# Minibinder design against a DUF882 domain-containing protein

The target was a DUF882 domain-containing protein.

Target sequence: MSIGKYFEEYEFACTCERHEGDGYGHNKLDHLIDKRLVDLLDAIRERLGVPLYINSGYRCPEHNEEVGGVSNSQHVEGTAADITYDGIDVDYLAAIAEECGADGIGRYYDQDFVHVDVRGYAARWSDRD

Starting binder sequence: QSKEEAVSLVAKYFMELGGISEKRARKIFERIAKRYIKRHGLNLSVEDIAQLFVEKMESLSEDEVLRFYNESDDYKGFVFKILSQ

This is the structural model for those sequences.
């Protein structure tokens, strides 16, 4: 089922083994992806001009802890996504996210993705600086 | 002995900030420290990184630490932010 202009609901689902194929379809029942996040991602995709991939969207609390997310991670709230594209330039994607109004932006150079979120206040970090 | 104390204190910080178990905190920090060592080409142990982290944490106010934790979305971002201070 489509969500926003460029995405499907399943792209935001928790990727843990406990939820894969659980019959609930994470995307419909309890784990609504915040519309502000979807609008942000559509804007980023539009400006980027090539397919935007979601490495991680919603994370259940247990999966979040397993992958080293903080207890109040935006992924647990359905308000964050880790995004990338083929041949990514992390700084370029982060700059697009800035222009599109992302609140939180994390640059992960060693894993080639950018975290974006709609937390309601600015936050910036990286795995380099 | 002080290196073992540093690892224990790191775990205590993570438990207090994130409410995770000591076992989980130690695993998370070990993974992050190994990535930090590799990224910077360091000839140091995880325990050495723990000691550096504790030293940086002790140089910061509680308000600064809490701000960095709340702005970060994962422990890797938090630890790297602290180490960069």
């Amino acid at each position: 089922m489509s969500i926003g202009k460029y995405f499907e609901e399943y792209e935001f689902a928790c990727t843990c083994e406990r939820h894969e194929g659980d019959g609930y379809g994470h995307n419909k029942l309890d784990h609504l992806i915040d519309k502000r996040l979807v609008d942000l991602l559509d804007a980023i995709r539009e400006r980027l001009g090539v397919p935007l991939y979601i490495n991680s969207g919603y994370r259940c609390p247990e999966h979040n802890e397993e992958v080293g997310g903080v207890s109040n991670s935006q992924h647990v709230e359905g308000t964050a996504a880790d995004i990338t594209y083929d041949g990514i330039d992390v700084d370029y994607l982060a700059a697009i996210a800035e222009e599109c109004g992302a609140d939180g932006i994390g640059r992960y150079y060693d894993q080639d993705f950018v975290h974006v979120d709609v937390r309601g206040y600015a936050a910036r970090w990286s795995d380099r600086d | 002995q002080s290196k073992e104390e540093a690892v224990s204190l790191v775990a205590k910080y993570f438990m207090e900030l994130g409410g995770i178990s000591e076992k989980r905190a130690r695993k998370i920090f070990e993974r992050i420290a190994k990535r930090y060592i590799k990224r910077h080409g360091l000839n140091l142990s995880v325990e050495d990184i723990a000691q550096l982290f504790v030293e940086k944490m002790e140089s910061l106010s509680e308000d600064e630490v809490l701000r960095f934790y709340n702005e970060s979305d994962d422990y890797k971002g938090f630890v790297f932010k602290i180490l960069s201070q």

All structures and outcomes described here were predicted by computation, and none was measured in an experiment.

## Step 1: D74W and Y75L

Two neighbouring binder residues changed together. D74W replaced a loop aspartate that hydrogen-bonded to and rested against target Tyr108, and Y75L replaced a helix 5 tyrosine lying across target Gly68, Gly69 and Val70.

Computed binding went down sharply, and the starting design remained the current lead. The variant could not be placed reliably on the target. Tryptophan may have been too bulky, or leucine a poor substitute for a flat ring against glycines, but the two effects could not be separated.

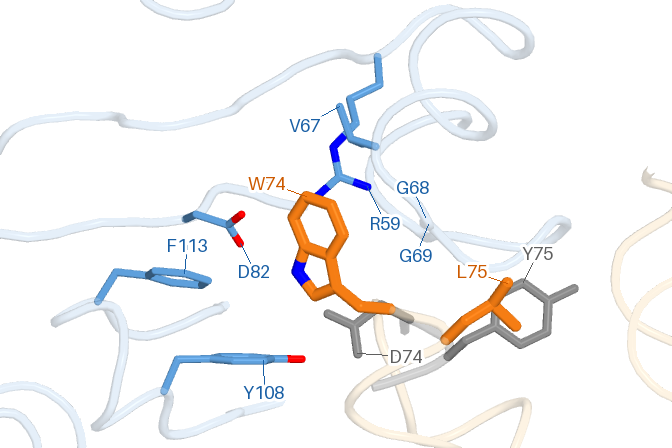
D74W and Y75L, with old side chains in gray, new ones in orange, and target residues including Gly68, Gly69 and Tyr108 in blue. In every panel, a dashed line is a polar contact in that particular model; the text counts only contacts that most of the models share.

## Step 2: K12E and K76Q

K12E reversed a charge in binder helix 1, at a position with no consistent target contact. K76Q neutralized a helix 5 lysine that formed salt bridges with target Asp110 and Asp127.

Predicted affinity increased, and both mutations were carried forward in the current lead. Binder Glu12 made no lasting contact, and Gln76 only grazed target Tyr108, Gln111 and Asp127. Elsewhere, binder Ile28 settled against target Gly68, and binder Arg31 hydrogen-bonded to the backbone of target Val67. A small shift in seating may have outweighed the lost salt bridges, though neither mutation could be credited alone.

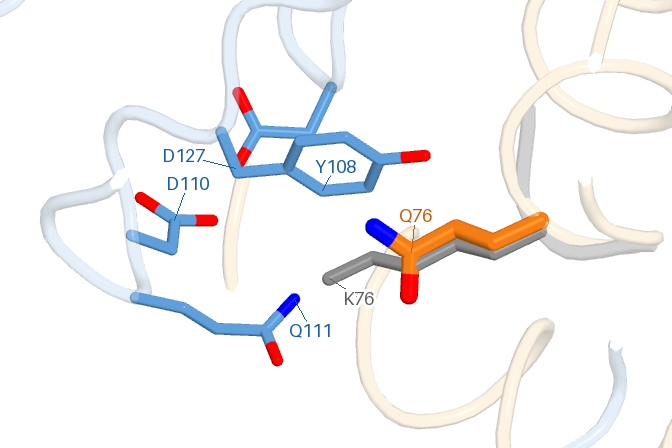
K76Q beside target Tyr108, Asp110, Gln111 and Asp127.

## Step 3: R24H

Arg24, in binder helix 2, lay against target Glu65 and Glu66 and formed a salt bridge with Glu65. With R24H, the design came out behind the current lead in the prediction. Histidine still touched Glu65 but lost the salt bridge and the Glu66 contact, probably because it is shorter and mostly uncharged.

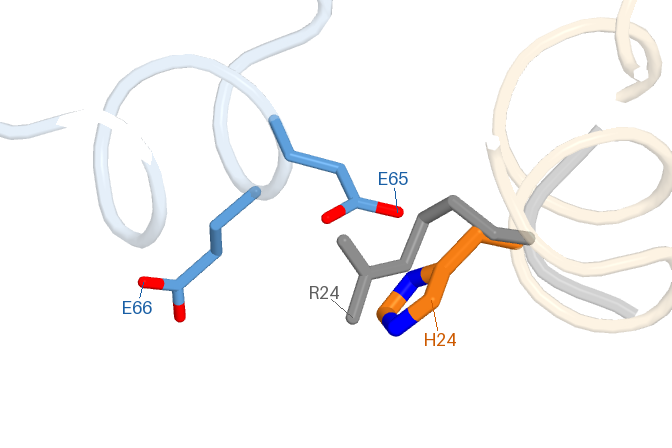
R24H next to target Glu65 and Glu66.

## Step 4: Y69W and N70L

Both mutations fell in binder helix 4. Y69W replaced a tyrosine that touched target Val70 and hydrogen-bonded to Ser71, while N70L replaced an asparagine that hydrogen-bonded to target Asn72.

The predicted effect was negative. Tryptophan kept the Val70 contact and leucine kept the backbone bonds to target Arg119 and Tyr121, but the side-chain hydrogen bonds disappeared. This polar target loop seemed to prefer polar partners, although each mutation's share was unclear.

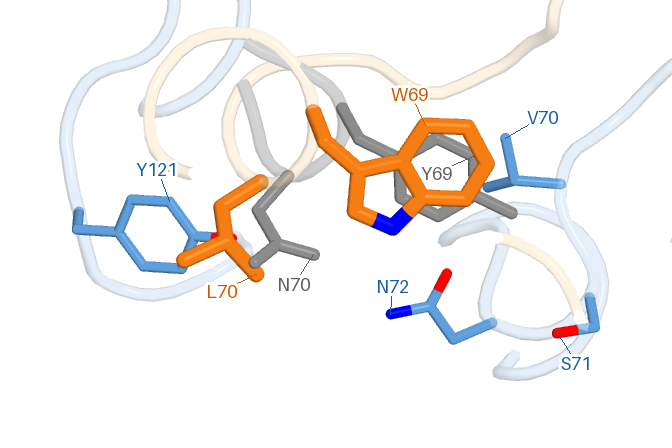
Y69W and N70L with target Val70, Ser71, Asn72 and Tyr121.

## Step 5: D73F

D73F changed a heavily connected binder loop residue. Asp73 formed a salt bridge with target Arg119, hydrogen-bonded to target Ser73 and the backbones of Val70 and Gln74, and nestled against His115 and Trp125, close to the like-charged Asp117.

Predicted affinity decreased steeply, and no dependable binding arrangement emerged. A large nonpolar ring probably could neither fit this site nor satisfy the carboxylate's partners.

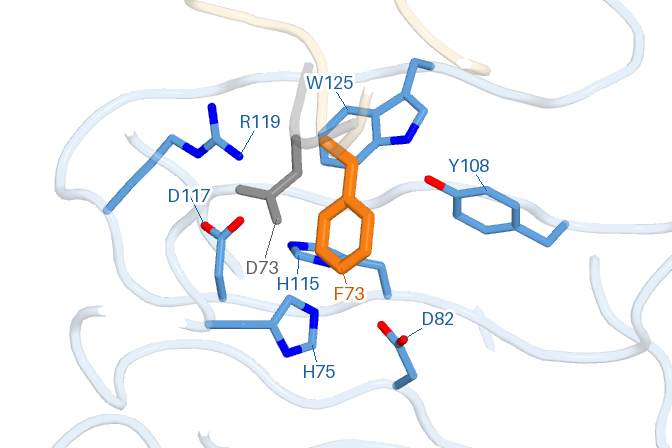
D73F overlaid on the earlier design's pose, among target His115, Asp117, Arg119 and Trp125.

## Step 6: S72E

Binder Ser72, in the same loop, hydrogen-bonded to target Arg119 through its backbone. The S72E variant was predicted to bind far more weakly, and its position on the target was uncertain. A long, charged side chain may have been unwelcome beside the largely nonpolar target Val70 and Trp125.

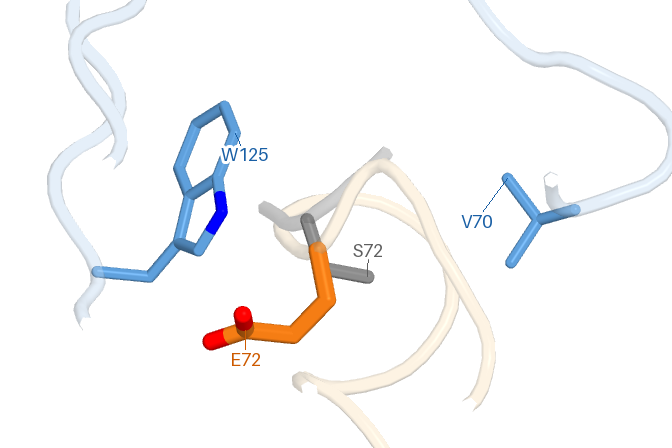
S72E near target Val70 and Trp125.

## Step 7: G18Q and D73Q

G18Q added a side chain where binder helix 1 just brushed target Ser71. D73Q put a longer, neutral amide in place of the aspartate that bonded to target Ser73, Gln74 and Arg119.

The pair came out far behind in the prediction, with no trustworthy placement. Given step 5, losing binder Asp73 was the likelier cause, though replacing the glycine could also have contributed.

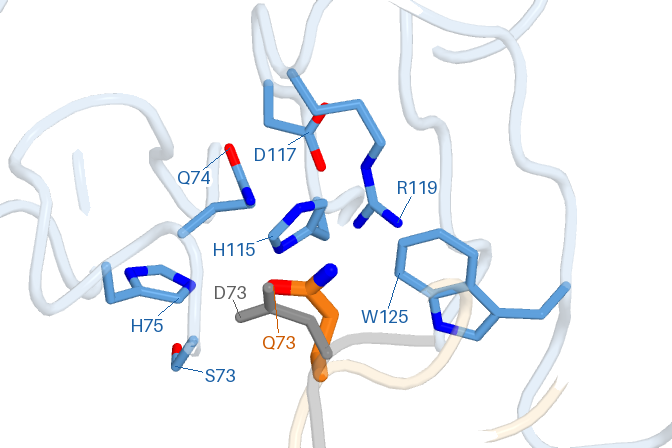
D73Q among target Ser73, Gln74, His115, Arg119 and Trp125.

## Step 8: R39Y

In binder helix 2, Arg39 formed a salt bridge with target Asp110 while pressing against the similarly charged target Arg128. R39Y substituted a neutral aromatic residue.

Computed binding went down. The tyrosine contacted target Tyr109 and Asp110 and hydrogen-bonded to Arg128, but the salt bridge at this position was gone, as was the one between binder Asp73 and target Arg119. Relief of the charge repulsion apparently did not repay those losses.

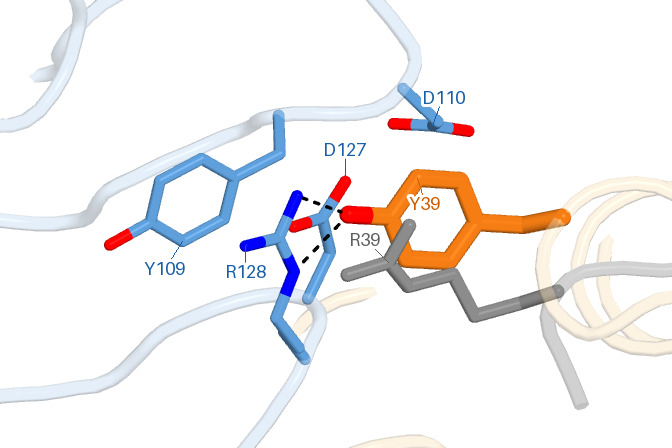
R39Y with target Tyr109, Asp110, Asp127 and Arg128.

## Step 9: Y75F and F80Y

In binder helix 5, Y75F removed the hydroxyl from the ring covering target Gly68, Gly69 and Val70, and F80Y added one to the ring touching target Asp127.

The predicted effect was strongly negative. Binder Tyr80 still touched Asp127, whereas binder Phe75 retained only its backbone hydrogen bond to Gly68. The lost packing pointed toward Y75F, but neither mutation was tested alone.

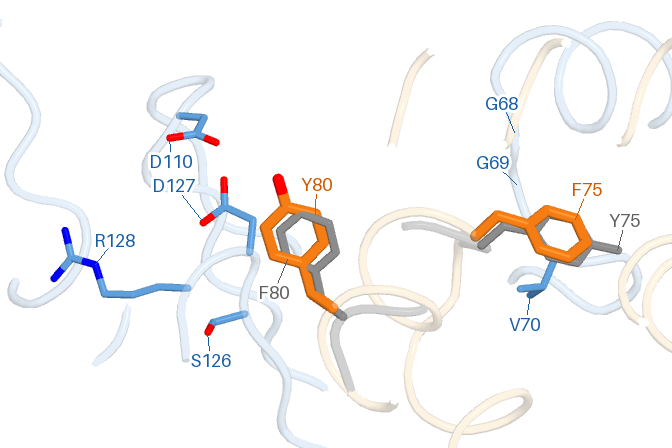
Y75F and F80Y with target Gly68, Gly69, Val70 and Asp127.

## Step 10: R24Y

R24Y put an aromatic ring in place of the binder arginine that engaged target Glu65 and Glu66. Predicted affinity decreased greatly.

The tyrosine touched Glu65 and hydrogen-bonded to its backbone, without a salt bridge. Binder Ile20, Arg31 and Tyr69 also lost interactions, suggesting that the rigid ring disturbed the surrounding fit as well as removing a useful charge.

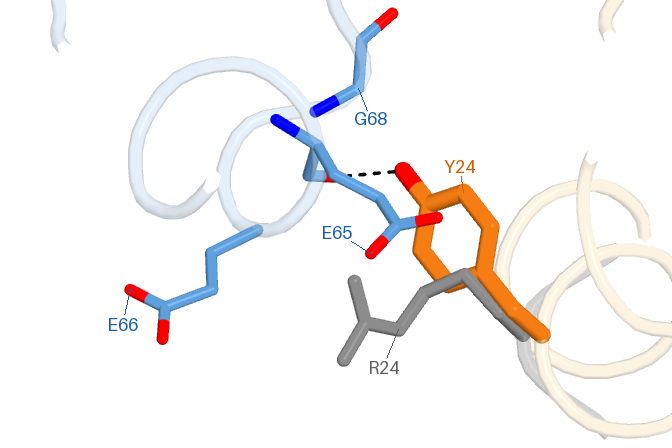
R24Y beside target Glu65, Glu66 and Gly68.

## Step 11: H40Y and F80Y

H40Y enlarged a binder helix 2 residue that only skimmed target Arg128, and F80Y again modified the ring against target Asp127.

This variant was predicted to bind more weakly. Binder Tyr40 gained a hydrogen bond to the backbone of target Asp129, and binder Tyr80 kept its contact. The contacts offered no clear explanation. F80Y was shared with step 9, but its own effect remained unknown.

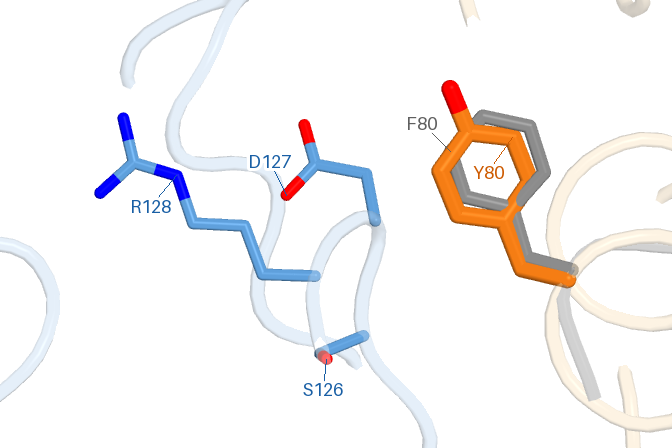
F80Y near target Ser126, Asp127 and Arg128.

## Step 12: Q76H

Binder Gln76 made only glancing contact with target Tyr108, Gln111 and Asp127. With Q76H, computed binding went down.

Histidine sat more firmly against Tyr108 and Asp127, yet binder Asp73 lost its salt bridge and binder Asn70 lost its backbone bond to target Tyr121. Closer packing here may have come at the expense of the adjoining binder loop.

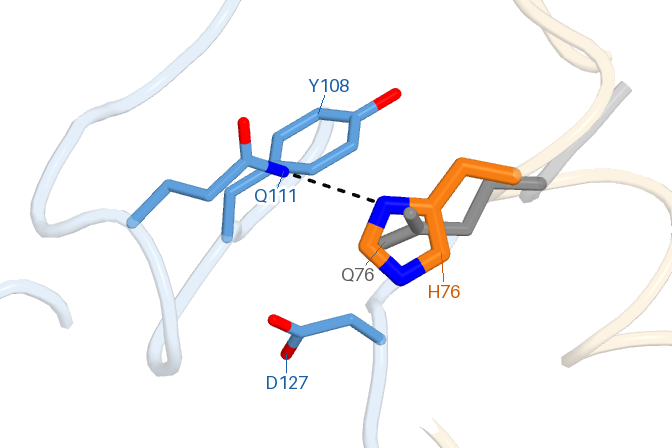
Q76H with target Tyr108, Gln111 and Asp127.

## Step 13: Y75N

Y75N exchanged the binder ring spanning target Gly68, Gly69 and Val70 for a small polar amide. The design fell far behind the current lead in the prediction, and no reliable complex was obtained. Glycines leave their backbone exposed to a flat partner, and asparagine probably offered too little surface to cover it.

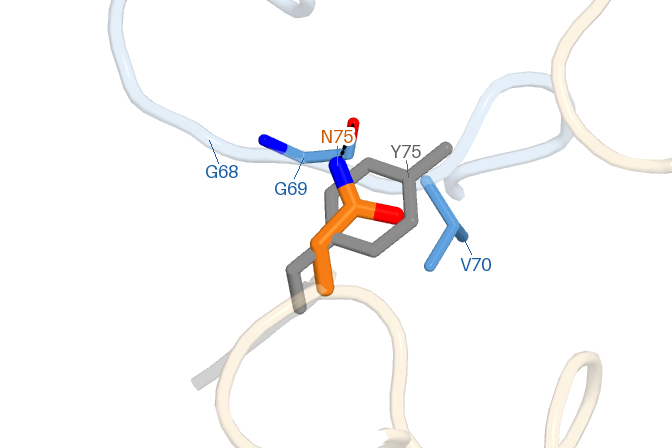
Y75N beside target Gly68, Gly69 and Val70.

## Step 14: R24I

R24I introduced a branched hydrocarbon where the binder arginine met target Glu65 and Glu66. The predicted effect was negative.

Isoleucine touched only Glu65, and binder Tyr69 lost its hydrogen bonds to target Ser71. Nonpolar contact seemed an inadequate replacement for charge pairing on this acidic patch.

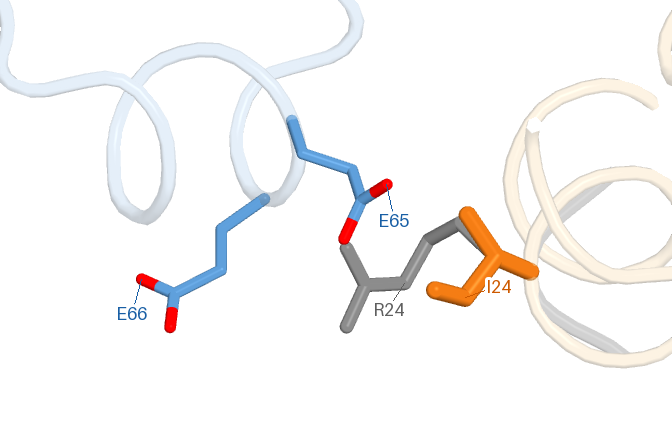
R24I with target Glu65 and Glu66.

## Step 15: R24V

R24V placed a smaller branched residue at the binder position that formed the salt bridge with target Glu65. Predicted affinity decreased.

Valine kept a simple contact with Glu65, while binder Tyr69 and Asn70 lost hydrogen bonds to target Ser71 and Asn72. As with the other replacements, the missing charge and reach were the likely cause.

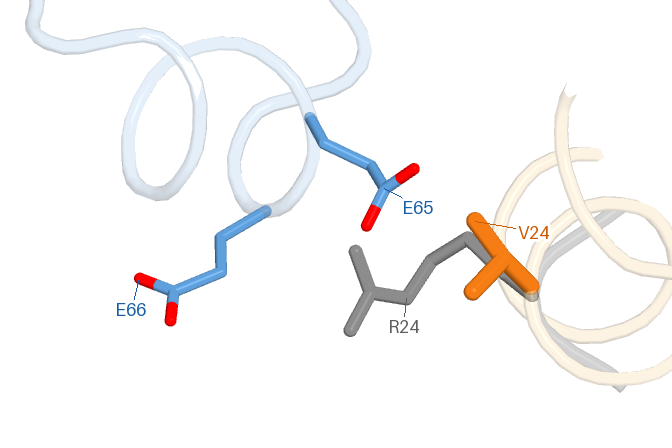
R24V near target Glu65 and Glu66.

## Step 16: S72V

S72V put a small nonpolar residue in place of the binder loop serine whose backbone bonded to target Arg119.

The variant was predicted to bind much more tightly and became the current lead, carrying S72V forward with K12E and K76Q. Valine preserved the backbone bond and added packing against target Trp125. A compact hydrophobic group probably suited the indole ring, consistent with the opposite result for glutamate in step 6.

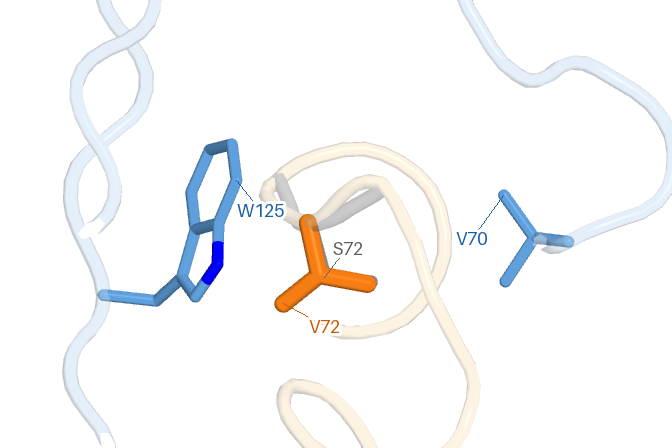
S72V beside target Val70 and Trp125.

## Step 17: R31H and E71R

R31H shortened the binder helix 2 residue that hydrogen-bonded to the backbone of target Val67. E71R reversed a charge in binder helix 4, at a position lightly touching target Arg119, Ala123, Arg124 and Trp125.

Computed binding went down substantially. Binder His31 had no persistent contact, and binder Arg71 rested on target Ala123. The lost hydrogen bond, a new positive charge near target arginines, or both could have been responsible.

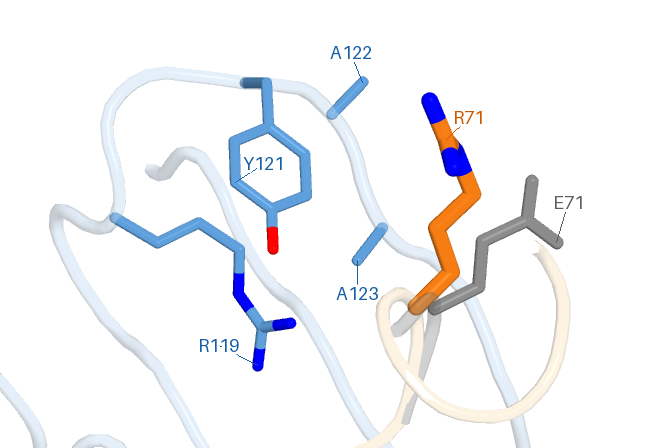
E71R with target Arg119, Tyr121, Ala122 and Ala123.

## Step 18: D73V and D74F

These mutations made both binder loop aspartates hydrophobic. D73V replaced the partner of target Ser73 and Arg119, and D74F replaced the partner of target Tyr108.

Predicted affinity decreased sharply, leaving no credible pose to inspect. Loss of the loop's polar bonds was a plausible reason, in line with steps 1, 5 and 7.

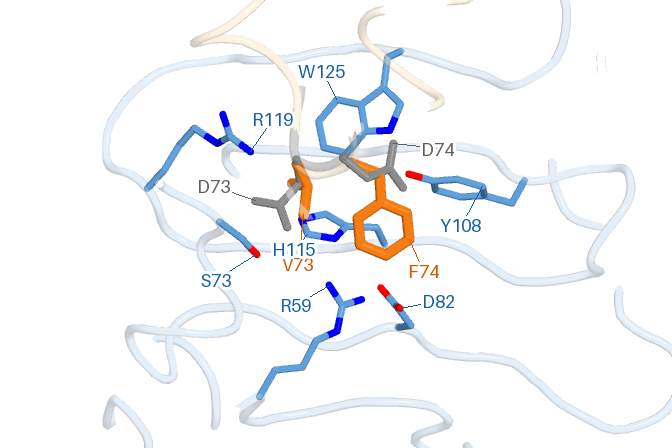
D73V and D74F overlaid on the earlier design's pose, with target Ser73, Tyr108, His115, Arg119 and Trp125.

## Step 19: R24L and E71P

R24L replaced the binder arginine paired with target Glu65. E71P put proline at the helix 4 position that lightly touched target Arg119, Ala123, Arg124 and Trp125.

The design came out far behind in the prediction and could not be positioned with confidence. Leucine could not form the salt bridge, and proline may have distorted the backbone leading into the binder loop. Their separate contributions were unresolved.

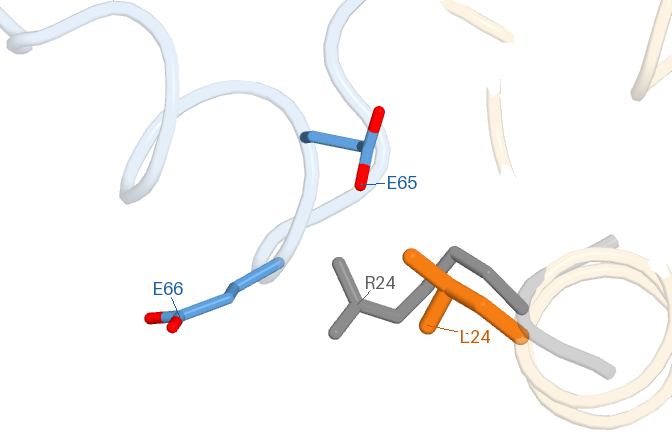
R24L overlaid on the earlier design's pose, beside target Glu65 and Glu66.

## The final design

The best design overall came from step 16 and carried K12E, S72V and K76Q. It came out far ahead of the starting design in the prediction, with a confidently modelled interface.

Final binder sequence: QSKEEAVSLVAEYFMELGGISEKRARKIFERIAKRYIKRHGLNLSVEDIAQLFVEKMESLSEDEVLRFYNEVDDYQGFVFKILSQ

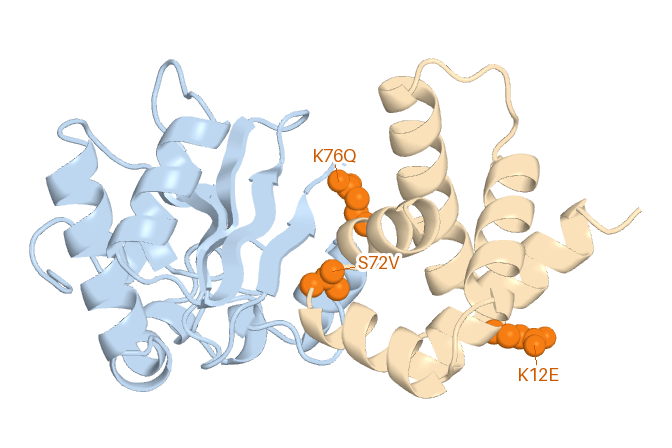
The whole final complex, with the target in pale blue, the binder in pale orange, and side chains that differ from the start as orange spheres.

## What the predictions favored

The predictions favored an interface centred on binder positions 72 to 75. Position 72 did best with a small hydrophobic valine against target Trp125, and poorly with glutamate. Binder Asp73 supplied a short carboxylate for the polar site around target Ser73 and Arg119, binder Asp74 bonded to target Tyr108, and binder Tyr75 covered target Gly68 to Val70. Every variant altering positions 73 to 75 lost heavily in computed binding, although Asp74 was never changed alone.

Around this core, the predictions preferred long, positive side chains facing acidic ones: binder Arg24 at target Glu65 and Glu66, and binder Arg39 near target Asp110, though the latter salt bridge was absent from the final model. Paired mutations gave less direct support for keeping the hydrogen-bonding side chains of binder Arg31, Tyr69 and Asn70. At binder position 76, glutamine was favored over histidine and, when combined with K12E, over lysine.

The predictions argued against trading these charged and polar contacts for aromatic or aliphatic bulk and, more tentatively, against arginine or proline at binder position 71 and tyrosine at position 80. The clearest computed gain came from adding modest hydrophobic packing while leaving the loop's polar network intact.